# A helical minibinder against a dihydrodipicolinate synthase family protein

The starting design is an 89-residue helical minibinder set against a dihydrodipicolinate synthase family protein from Alteromonadaceae. All structures and binding outcomes described here are computed predictions, not measurements.

Target sequence: MIFSGLSGFPITPIKDGRADIDTLSAIVRHVDASGLDSIGVLGSTGSFAYLNQLERERVMACWSKATTPWIGGVSATSSHEALLNCQLAHKHGAKGVIANAFAYVPLRNNELTKYFLDIAEHSPLPVCVYDNPVTTGQALSYDVIARLAEHPNIQAIKMFAQQNNQAQHASLSSLNINAGYAVDAFCCDAMIGGASAWYSTLAGTVPELLVPIMNAIKTKDVTKARRLNTALAPLYQLMRTHSGYRVVHALANQRGWQCELPSPLIMPDLGDVSLDAYISSAYQMVCPNDR

Starting binder sequence: MALTLDEYFDELYDVTEHVFKSPAARLHYWKLELLELLEEFDDDDEEAAEAAAEEIEAVLAEKEKKSSSGLFAQLREQLAEIVEERRRR

Predicted starting complex, target first:
Amino acid sequence: MIFSGLSGFPITPIKDGRADIDTLSAIVRHVDASGLDSIGVLGSTGSFAYLNQLERERVMACWSKATTPWIGGVSATSSHEALLNCQLAHKHGAKGVIANAFAYVPLRNNELTKYFLDIAEHSPLPVCVYDNPVTTGQALSYDVIARLAEHPNIQAIKMFAQQNNQAQHASLSSLNINAGYAVDAFCCDAMIGGASAWYSTLAGTVPELLVPIMNAIKTKDVTKARRLNTALAPLYQLMRTHSGYRVVHALANQRGWQCELPSPLIMPDLGDVSLDAYISSAYQMVCPNDR
Amino acid sequence: MALTLDEYFDELYDVTEHVFKSPAARLHYWKLELLELLEEFDDDDEEAAEAAAEEIEAVLAEKEKKSSSGLFAQLREQLAEIVEERRRR
Repeated sequence: MIFSGLSGFPITPIKDGRADIDTLSAIVRHVDASGLDSIGVLGSTGSFAYLNQLERERVMACWSKATTPWIGGVSATSSHEALLNCQLAHKHGAKGVIANAFAYVPLRNNELTKYFLDIAEHSPLPVCVYDNPVTTGQALSYDVIARLAEHPNIQAIKMFAQQNNQAQHASLSSLNINAGYAVDAFCCDAMIGGASAWYSTLAGTVPELLVPIMNAIKTKDVTKARRLNTALAPLYQLMRTHSGYRVVHALANQRGWQCELPSPLIMPDLGDVSLDAYISSAYQMVCPNDR
Repeated sequence: MALTLDEYFDELYDVTEHVFKSPAARLHYWKLELLELLEEFDDDDEEAAEAAAEEIEAVLAEKEKKSSSGLFAQLREQLAEIVEERRRR
């Protein structure tokens, strides 16, 4: 099942307006070796909205070398273009696709339904629907989600986790769809509460900090999972202040993955947070006796 | 947040001792954390916000007694300022 466990969503490093394949190759090697259950390529964090189709294919071709299963981001302003992206993802070895609505003209509920059903009907790969109210101006209604869940090729939904995820997750219990969540700060508890997947912005750049949390969840060591997750609170705070997108680009630069933010976005100042200190601290929490 | 507030602040004390390059950055992070704990309550739910602030104050006061660091005393001052500013809005 491709839409389960810890799914890391890496950046696409950009240099001079194009995907920087040399830097991307370094990211692929690191992320592929990290113990993620899957990788989300060309999601929002992967800058799909800033890359034309030729650049998106260059990125997918680079991920074709990964041994970890990956999910291709296929979002576009039209169903036609989204389906072309599904064919490219399939060509380069993706195991699933993920799409959010991405529109200049706001879509109505029946148009949102048509967009996702067009993708599901013709995609050669299983589909995750990403309910992203930031890009559509509104969350998907329950009626739209319920309609989409009837299609056999729509296997999963990705939603923003609410702080009270138990009630949120329970509201989907009657639907035949795997519900998974984004917003890293709330996903540890969502997974403990039975969510199918954690779609993580941080895990795409610093999987060392999140894979141990997911391993603790898999072994049902809830206390360890929560302690490891609480240690990430400073990073979660930065993500709330600057957006996850900006924060993970700044973290990527700290680890030597030189990248730009697409203009007019400005690289945030992370304050005096050190990624090296974070990785050392996380190691001590996972392996306290290895000193 | 499934940890008790006491446990949560212990974890934050430990991680923030190591991941910030300066004491000022550590203190700034804690201020934002205290603000967010109180922003979970609607502006018109002042009884819940006041009860949360009292719980936070009690935990910080106990930790100040046990700590040789001035951090918790500074956090109690920050909490008092946050509560006063919230009452004025």

The binder presents its first two helices and the loop between them. Helix 1 lies along the target helix bearing Arg227, Thr230, Ala231 and Pro234. Binder residues 19 to 22 follow the target loop from Asp272 to Ser274, and helix 2 runs past target Gln237 to Arg240. This design is the initial running best, and each variant is made from, and compared with, the running best of the moment.

## The central loop and helix 2

Mutating Val19 to Leu, Lys21 to Asn and Ser22 to Lys makes predicted affinity fall sharply. In the starting design, binder Val19 and Lys21 form main-chain hydrogen bonds with target Ser274 and Asp272 respectively, and binder Ser22 also hydrogen-bonds to Asp272. The variant cannot be placed reliably on the target. Losing the serine hydroxyl or crowding the paired backbones could be responsible, but the mutations are not separated.

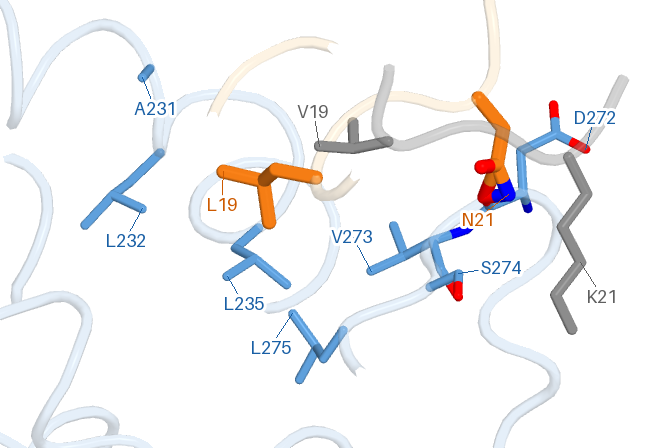
Val19 to Leu and Lys21 to Asn near target Asp272, Val273 and Ser274, with old side chains gray, new ones orange and target residues blue. These views use one predicted model apiece and draw its polar contacts as dashes; the discussion ignores those that don't recur across predictions.

The variant carrying Ser22 to Pro and Glu33 to Thr ranks far worse, and its position on the target is uncertain. Binder Glu33 only grazes target Gln237 and Arg240, so suspicion falls more on position 22, where proline has neither a hydroxyl nor a backbone NH to offer target Asp272.

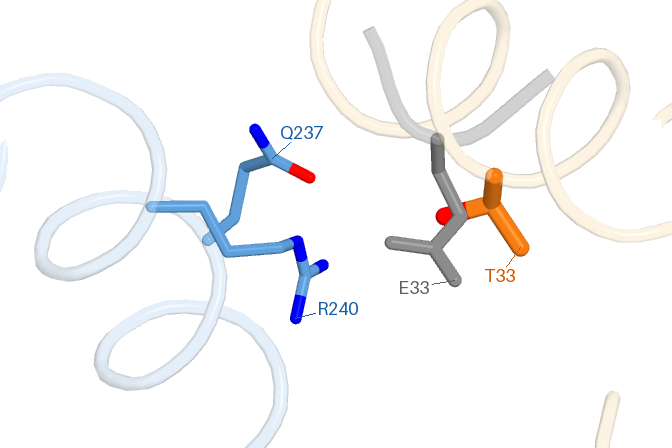
Glu33 to Thr beside target Gln237 and Arg240.

With Leu3 to Phe, Phe20 to Asn and Lys21 to His, the modelled interface deteriorates greatly. Binder Leu3 originally rests against target Arg226 and Thr230, Phe20 against target Pro234 and Val273, and Lys21 along the target loop. No dependable arrangement replaces these contacts. A polar amide on the nonpolar proline and valine patch is one plausible cause.

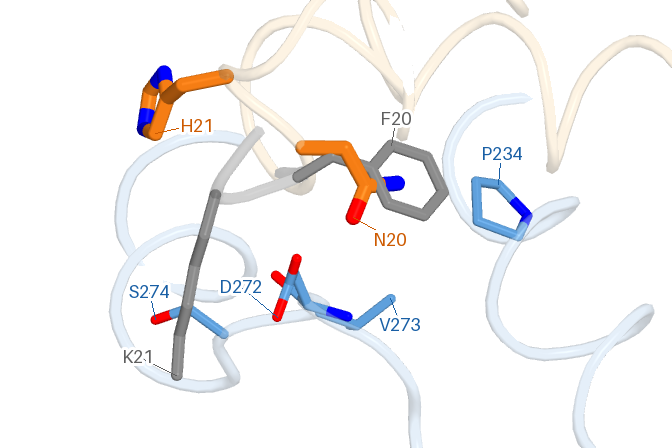
Phe20 to Asn and Lys21 to His, laid onto the earlier design's pose, with target Pro234, Asp272, Val273 and Ser274.

Phe20 to Thr, on its own, has a large negative predicted effect. Removing the ring that covers target Pro234 and Val273 is enough to leave the binder without a well-defined placement. Threonine is probably too short and too polar to span these residues, one on the target helix and the other on its loop.

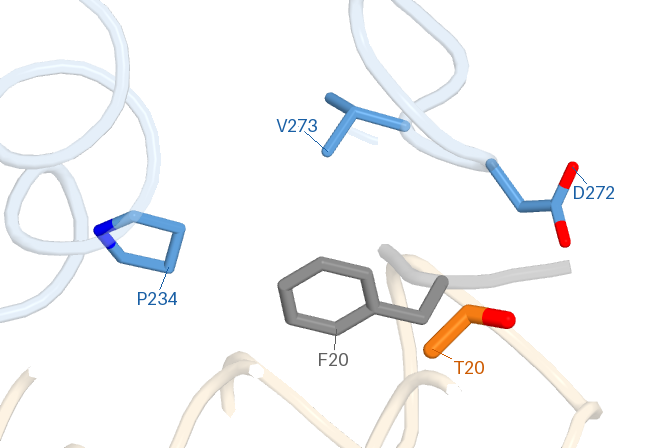
Phe20 to Thr, superimposed on the earlier design's pose, with target Pro234, Asp272 and Val273.

With His18 to Lys, Tyr29 to Phe and Ala49 to Val, predicted affinity rises, and this variant becomes the running best. Binder His18 hardly reaches target Ala277, whereas Lys18 hydrogen-bonds to target Gln284. Phe29 keeps the tyrosine's contacts with target Ala233, Pro234 and Gln237, suggesting that the hydroxyl is dispensable, and adds a backbone hydrogen bond to Gln237. Binder Glu33 also gains a hydrogen bond to that glutamine, while position 49 has no lasting target contact in either form. The gain cannot be assigned to any one mutation.

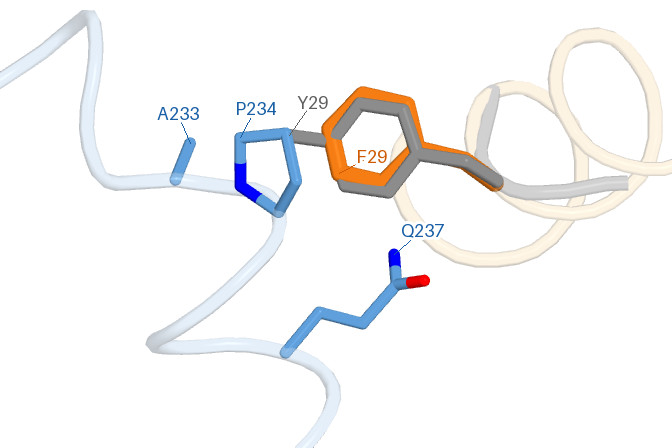
Tyr29 to Phe against target Ala233, Pro234 and Gln237.

Glu33 to Gln improves the modelled interface and is carried forward. In the running best, the glutamate hydrogen-bonds to target Gln237 and forms a salt bridge with target Arg240. Glutamine retains only the hydrogen bond. Elsewhere, binder Leu3 trades target Thr230 for Arg227, and Phe29 loses its backbone hydrogen bond. These contacts do not readily explain the gain, although a neutral amide may cost less than a carboxylate to withdraw from water.

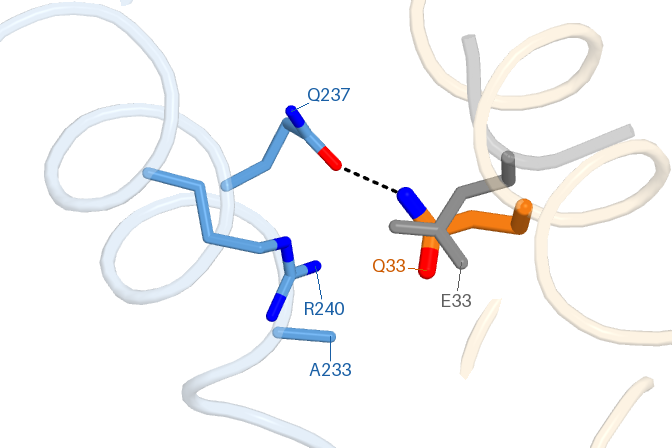
Glu33 to Gln with target Ala233, Gln237 and Arg240.

## Helix 1 and its neighbouring contacts

Changing Val19 to Met and Phe20 to Trp gives a variant that ranks far worse. Beforehand, binder Val19 touches target Pro234 and Tyr278 while bonding to the Ser274 backbone, and Phe20 covers target Pro234 and Val273. Afterwards, no reliable binding mode emerges. Both replacements are hydrophobic but larger, which suggests that this patch selects for shape as well as nonpolar character.

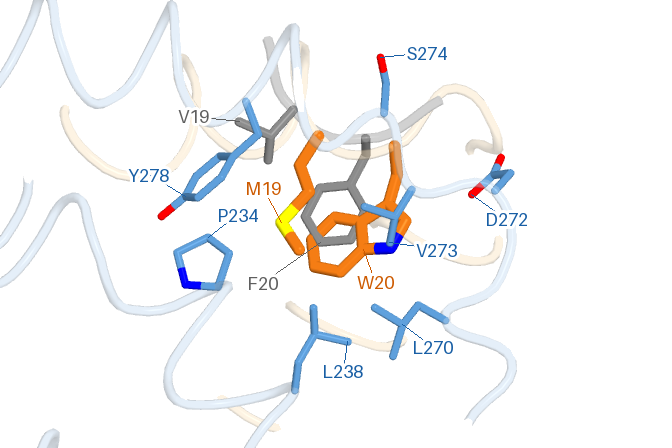
Val19 to Met and Phe20 to Trp among target Pro234, Val273, Ser274 and Tyr278.

For Tyr8 to Asn, Leu12 to Phe and Tyr13 to Lys, the predicted effect is strongly negative. Binder Tyr8 and Leu12 both lean on target Thr230, while Tyr13 makes no consistent target contact. The variant's placement is too uncertain to show new contacts. A bulkier residue 12 may crowd the target helix, or losing the tyrosines may disturb the binder's own packing.

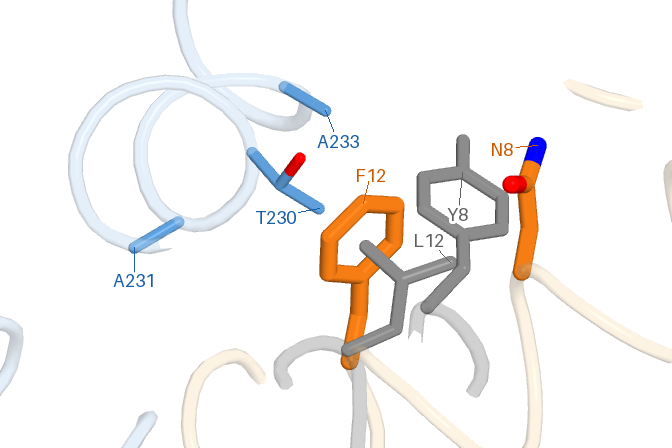
Leu12 to Phe and Tyr8 to Asn near target Thr230, Ala231 and Ala233.

Asp6 to Ser together with Glu11 to Val raises predicted affinity, and both join the running best. Position 6 has no steady partner on the target before or after. Val11 gives up the glutamate's salt bridge with target Arg227, but stays against Arg227 and Thr230 and also meets target Ala231 and Val286. It is therefore the likelier contributor: a compact nonpolar group seems to suit this surface better than a charge does.

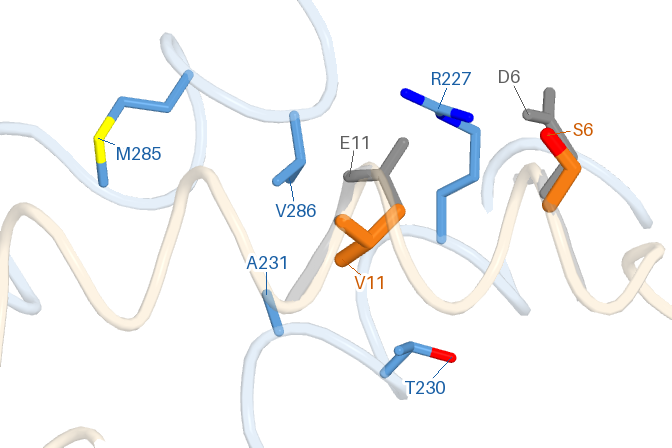
Glu11 to Val and Asp6 to Ser, with target Arg227, Thr230, Ala231 and Val286.

Under Val11 to Ala, Phe20 to Leu and Glu36 to Arg, the modelled interface deteriorates severely. Ala11 retains only target Thr230, and Leu20 loses target Pro234 and merely brushes Asp272 and Val273. Arg36 replaces a salt bridge to target Arg240 with a positive charge close beside it. The binder also loses the backbone hydrogen bonds of Met1 to target Arg226 and Val19 to target Ser274, along with the contact of Val15 with target Tyr278. Reduced packing and charge repulsion may both contribute.

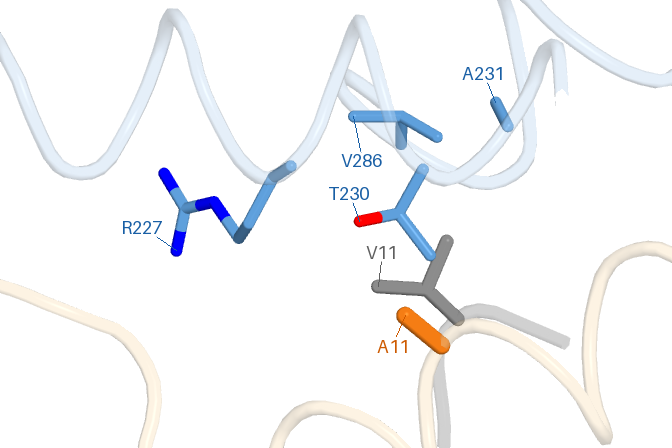
Val11 to Ala facing target Arg227, Thr230, Ala231 and Val286.

Met1 to Gln, Lys18 to Trp and Glu40 to Gln leave predicted affinity essentially unchanged and are not kept. Residue 1 preserves its backbone hydrogen bond to target Arg226, and residue 40 remains at the fringe of target Gln163. Binder Lys18, by now lying against target Met285, gives way to a tryptophan that meets target Ala282 and Val286. These positions appear tolerant, though opposing effects could cancel.

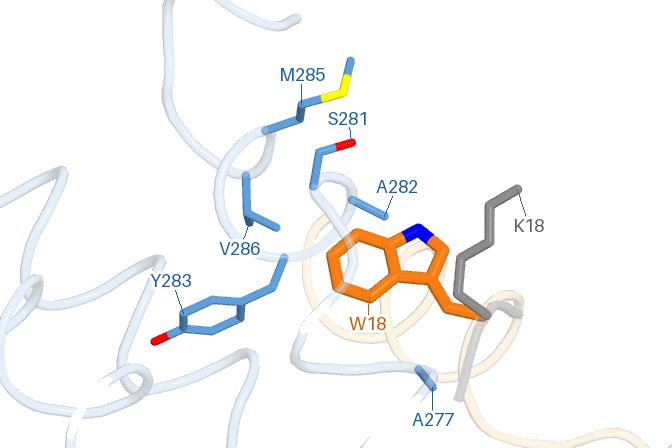
Lys18 to Trp near target Ala282, Met285 and Val286.

A variant with Val11 to Ala, Lys21 to Ser and Ala53 to Ser ranks much worse. Ala11 again holds only target Thr230, and binder Leu3 loses target Arg227. Ser21 scarcely meets target Asp272, lacking both the lysine's main-chain bond to it and the contact with target Ser274. Position 53 has no persistent target contact either way. The losses at 11 and 21 are both credible causes, and the latter suggests that even a backbone bond can depend on the side chains around it.

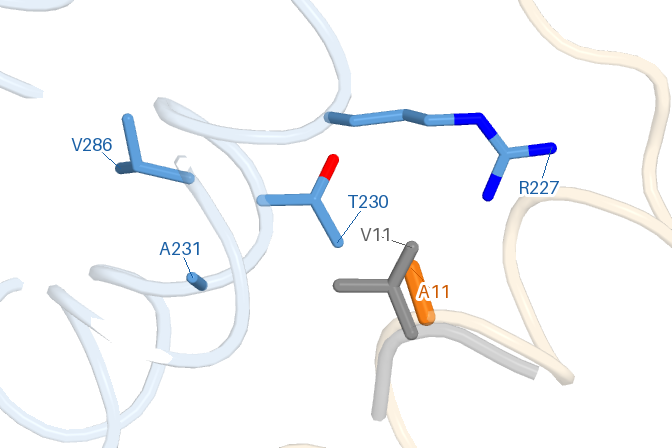
Val11 to Ala with target Arg227, Thr230, Ala231 and Val286.

After Met1 to Glu, Val19 to Ser and Phe20 to Pro, predicted affinity falls steeply. In the running best, binder Met1 makes its backbone bond to target Arg226, while Val19 and Phe20 together cover target Pro234, Val273 and Tyr278. The variant has no trustworthy docked position. Removing both hydrophobic side chains probably strips this patch of its cover, and proline may also distort the binder loop.

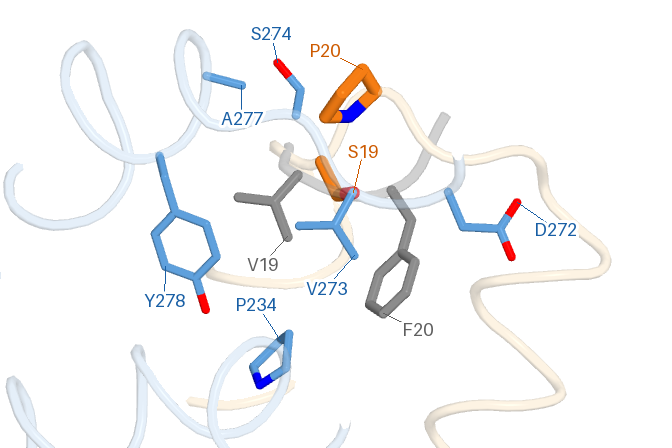
Val19 to Ser and Phe20 to Pro, laid onto the earlier design's pose, with target Pro234, Val273, Ser274 and Tyr278.

## The far end of helix 2

Glu39 to Asp has a roughly neutral predicted effect, and the running best stands. Neither side chain engages the target steadily, so shortening it while keeping the charge would be expected to matter little.

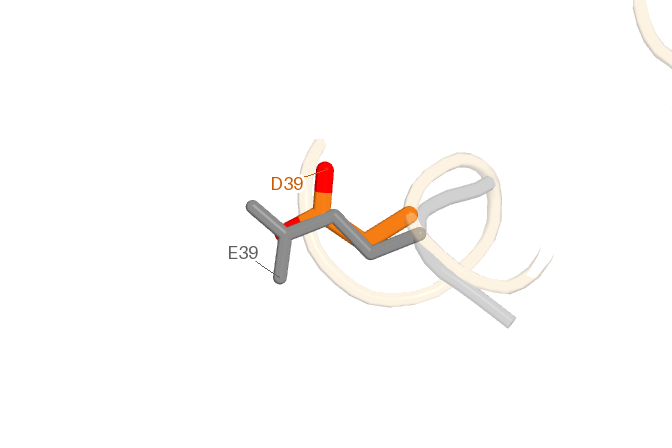
Glu39 to Asp, with no target residue near enough to be drawn.

With Tyr8 to Lys, Glu36 to Asp and Gln78 to Ala, the modelled interface improves, and all three are kept. Asp36 maintains the salt bridge to target Arg240 with a shorter side chain, which may lose less freedom on pairing. Lys8 only skims target Thr230, where the tyrosine rested, so an aromatic ring is apparently unnecessary there. Position 78, in helix 4, has no stable target contact before or after. The contacts do not establish which mutation helps.

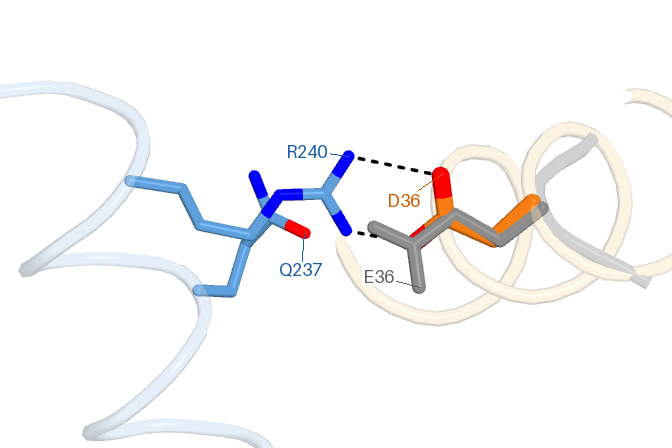
Glu36 to Asp beside target Gln237 and Arg240.

## The interface as a whole

This last variant is the best overall. It ranks far better than the start, and its interface is predicted with confidence. It carries Asp6 to Ser, Tyr8 to Lys, Glu11 to Val, His18 to Lys, Tyr29 to Phe, Glu33 to Gln, Glu36 to Asp, Ala49 to Val and Gln78 to Ala.

Final binder sequence: MALTLSEKFDVLYDVTEKVFKSPAARLHFWKLQLLDLLEEFDDDDEEAVEAAAEEIEAVLAEKEKKSSSGLFAQLREALAEIVEERRRR

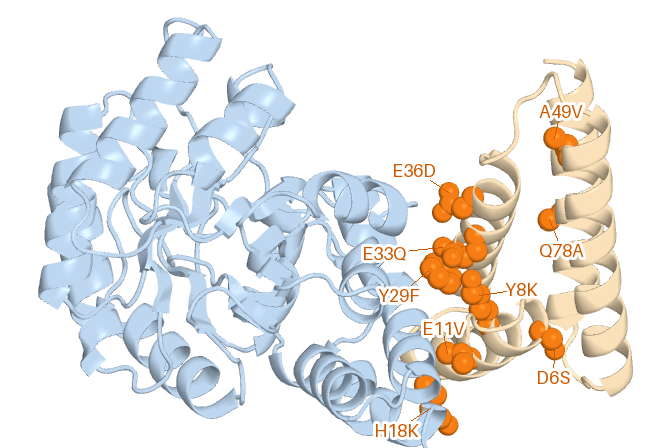
The whole final complex, with the target pale blue, the binder pale orange and side chains that differ from the start as orange spheres.

The predictions favor a binder that covers target Pro234 and Val273 with phenylalanine at position 20. Around it, they favor Val19 and Lys21 pairing with the backbone of the target loop, and Ser22 hydrogen-bonding to target Asp272. On helix 1, the preferred face is aliphatic, with Val11, Leu12 and Val15 lying over target Thr230, Ala231 and their neighbours.

On helix 2, they favor an aromatic ring at 29 against target Ala233, Pro234 and Gln237, and an acid at 36 opposite target Arg240. Neutral glutamine is preferred to glutamate at 33, although it is not among the final design's steady contacts. Positions 1, 18, 39 and 40 appear to allow some latitude.

The clearest thing to avoid is a small polar residue in place of Phe20. On the evidence of combined mutations only, the predictions also disfavor leucine, tryptophan or proline at 20, the tested replacements of Val19, Lys21 and Ser22, alanine at 11, and a positive charge at 36 facing target Arg240.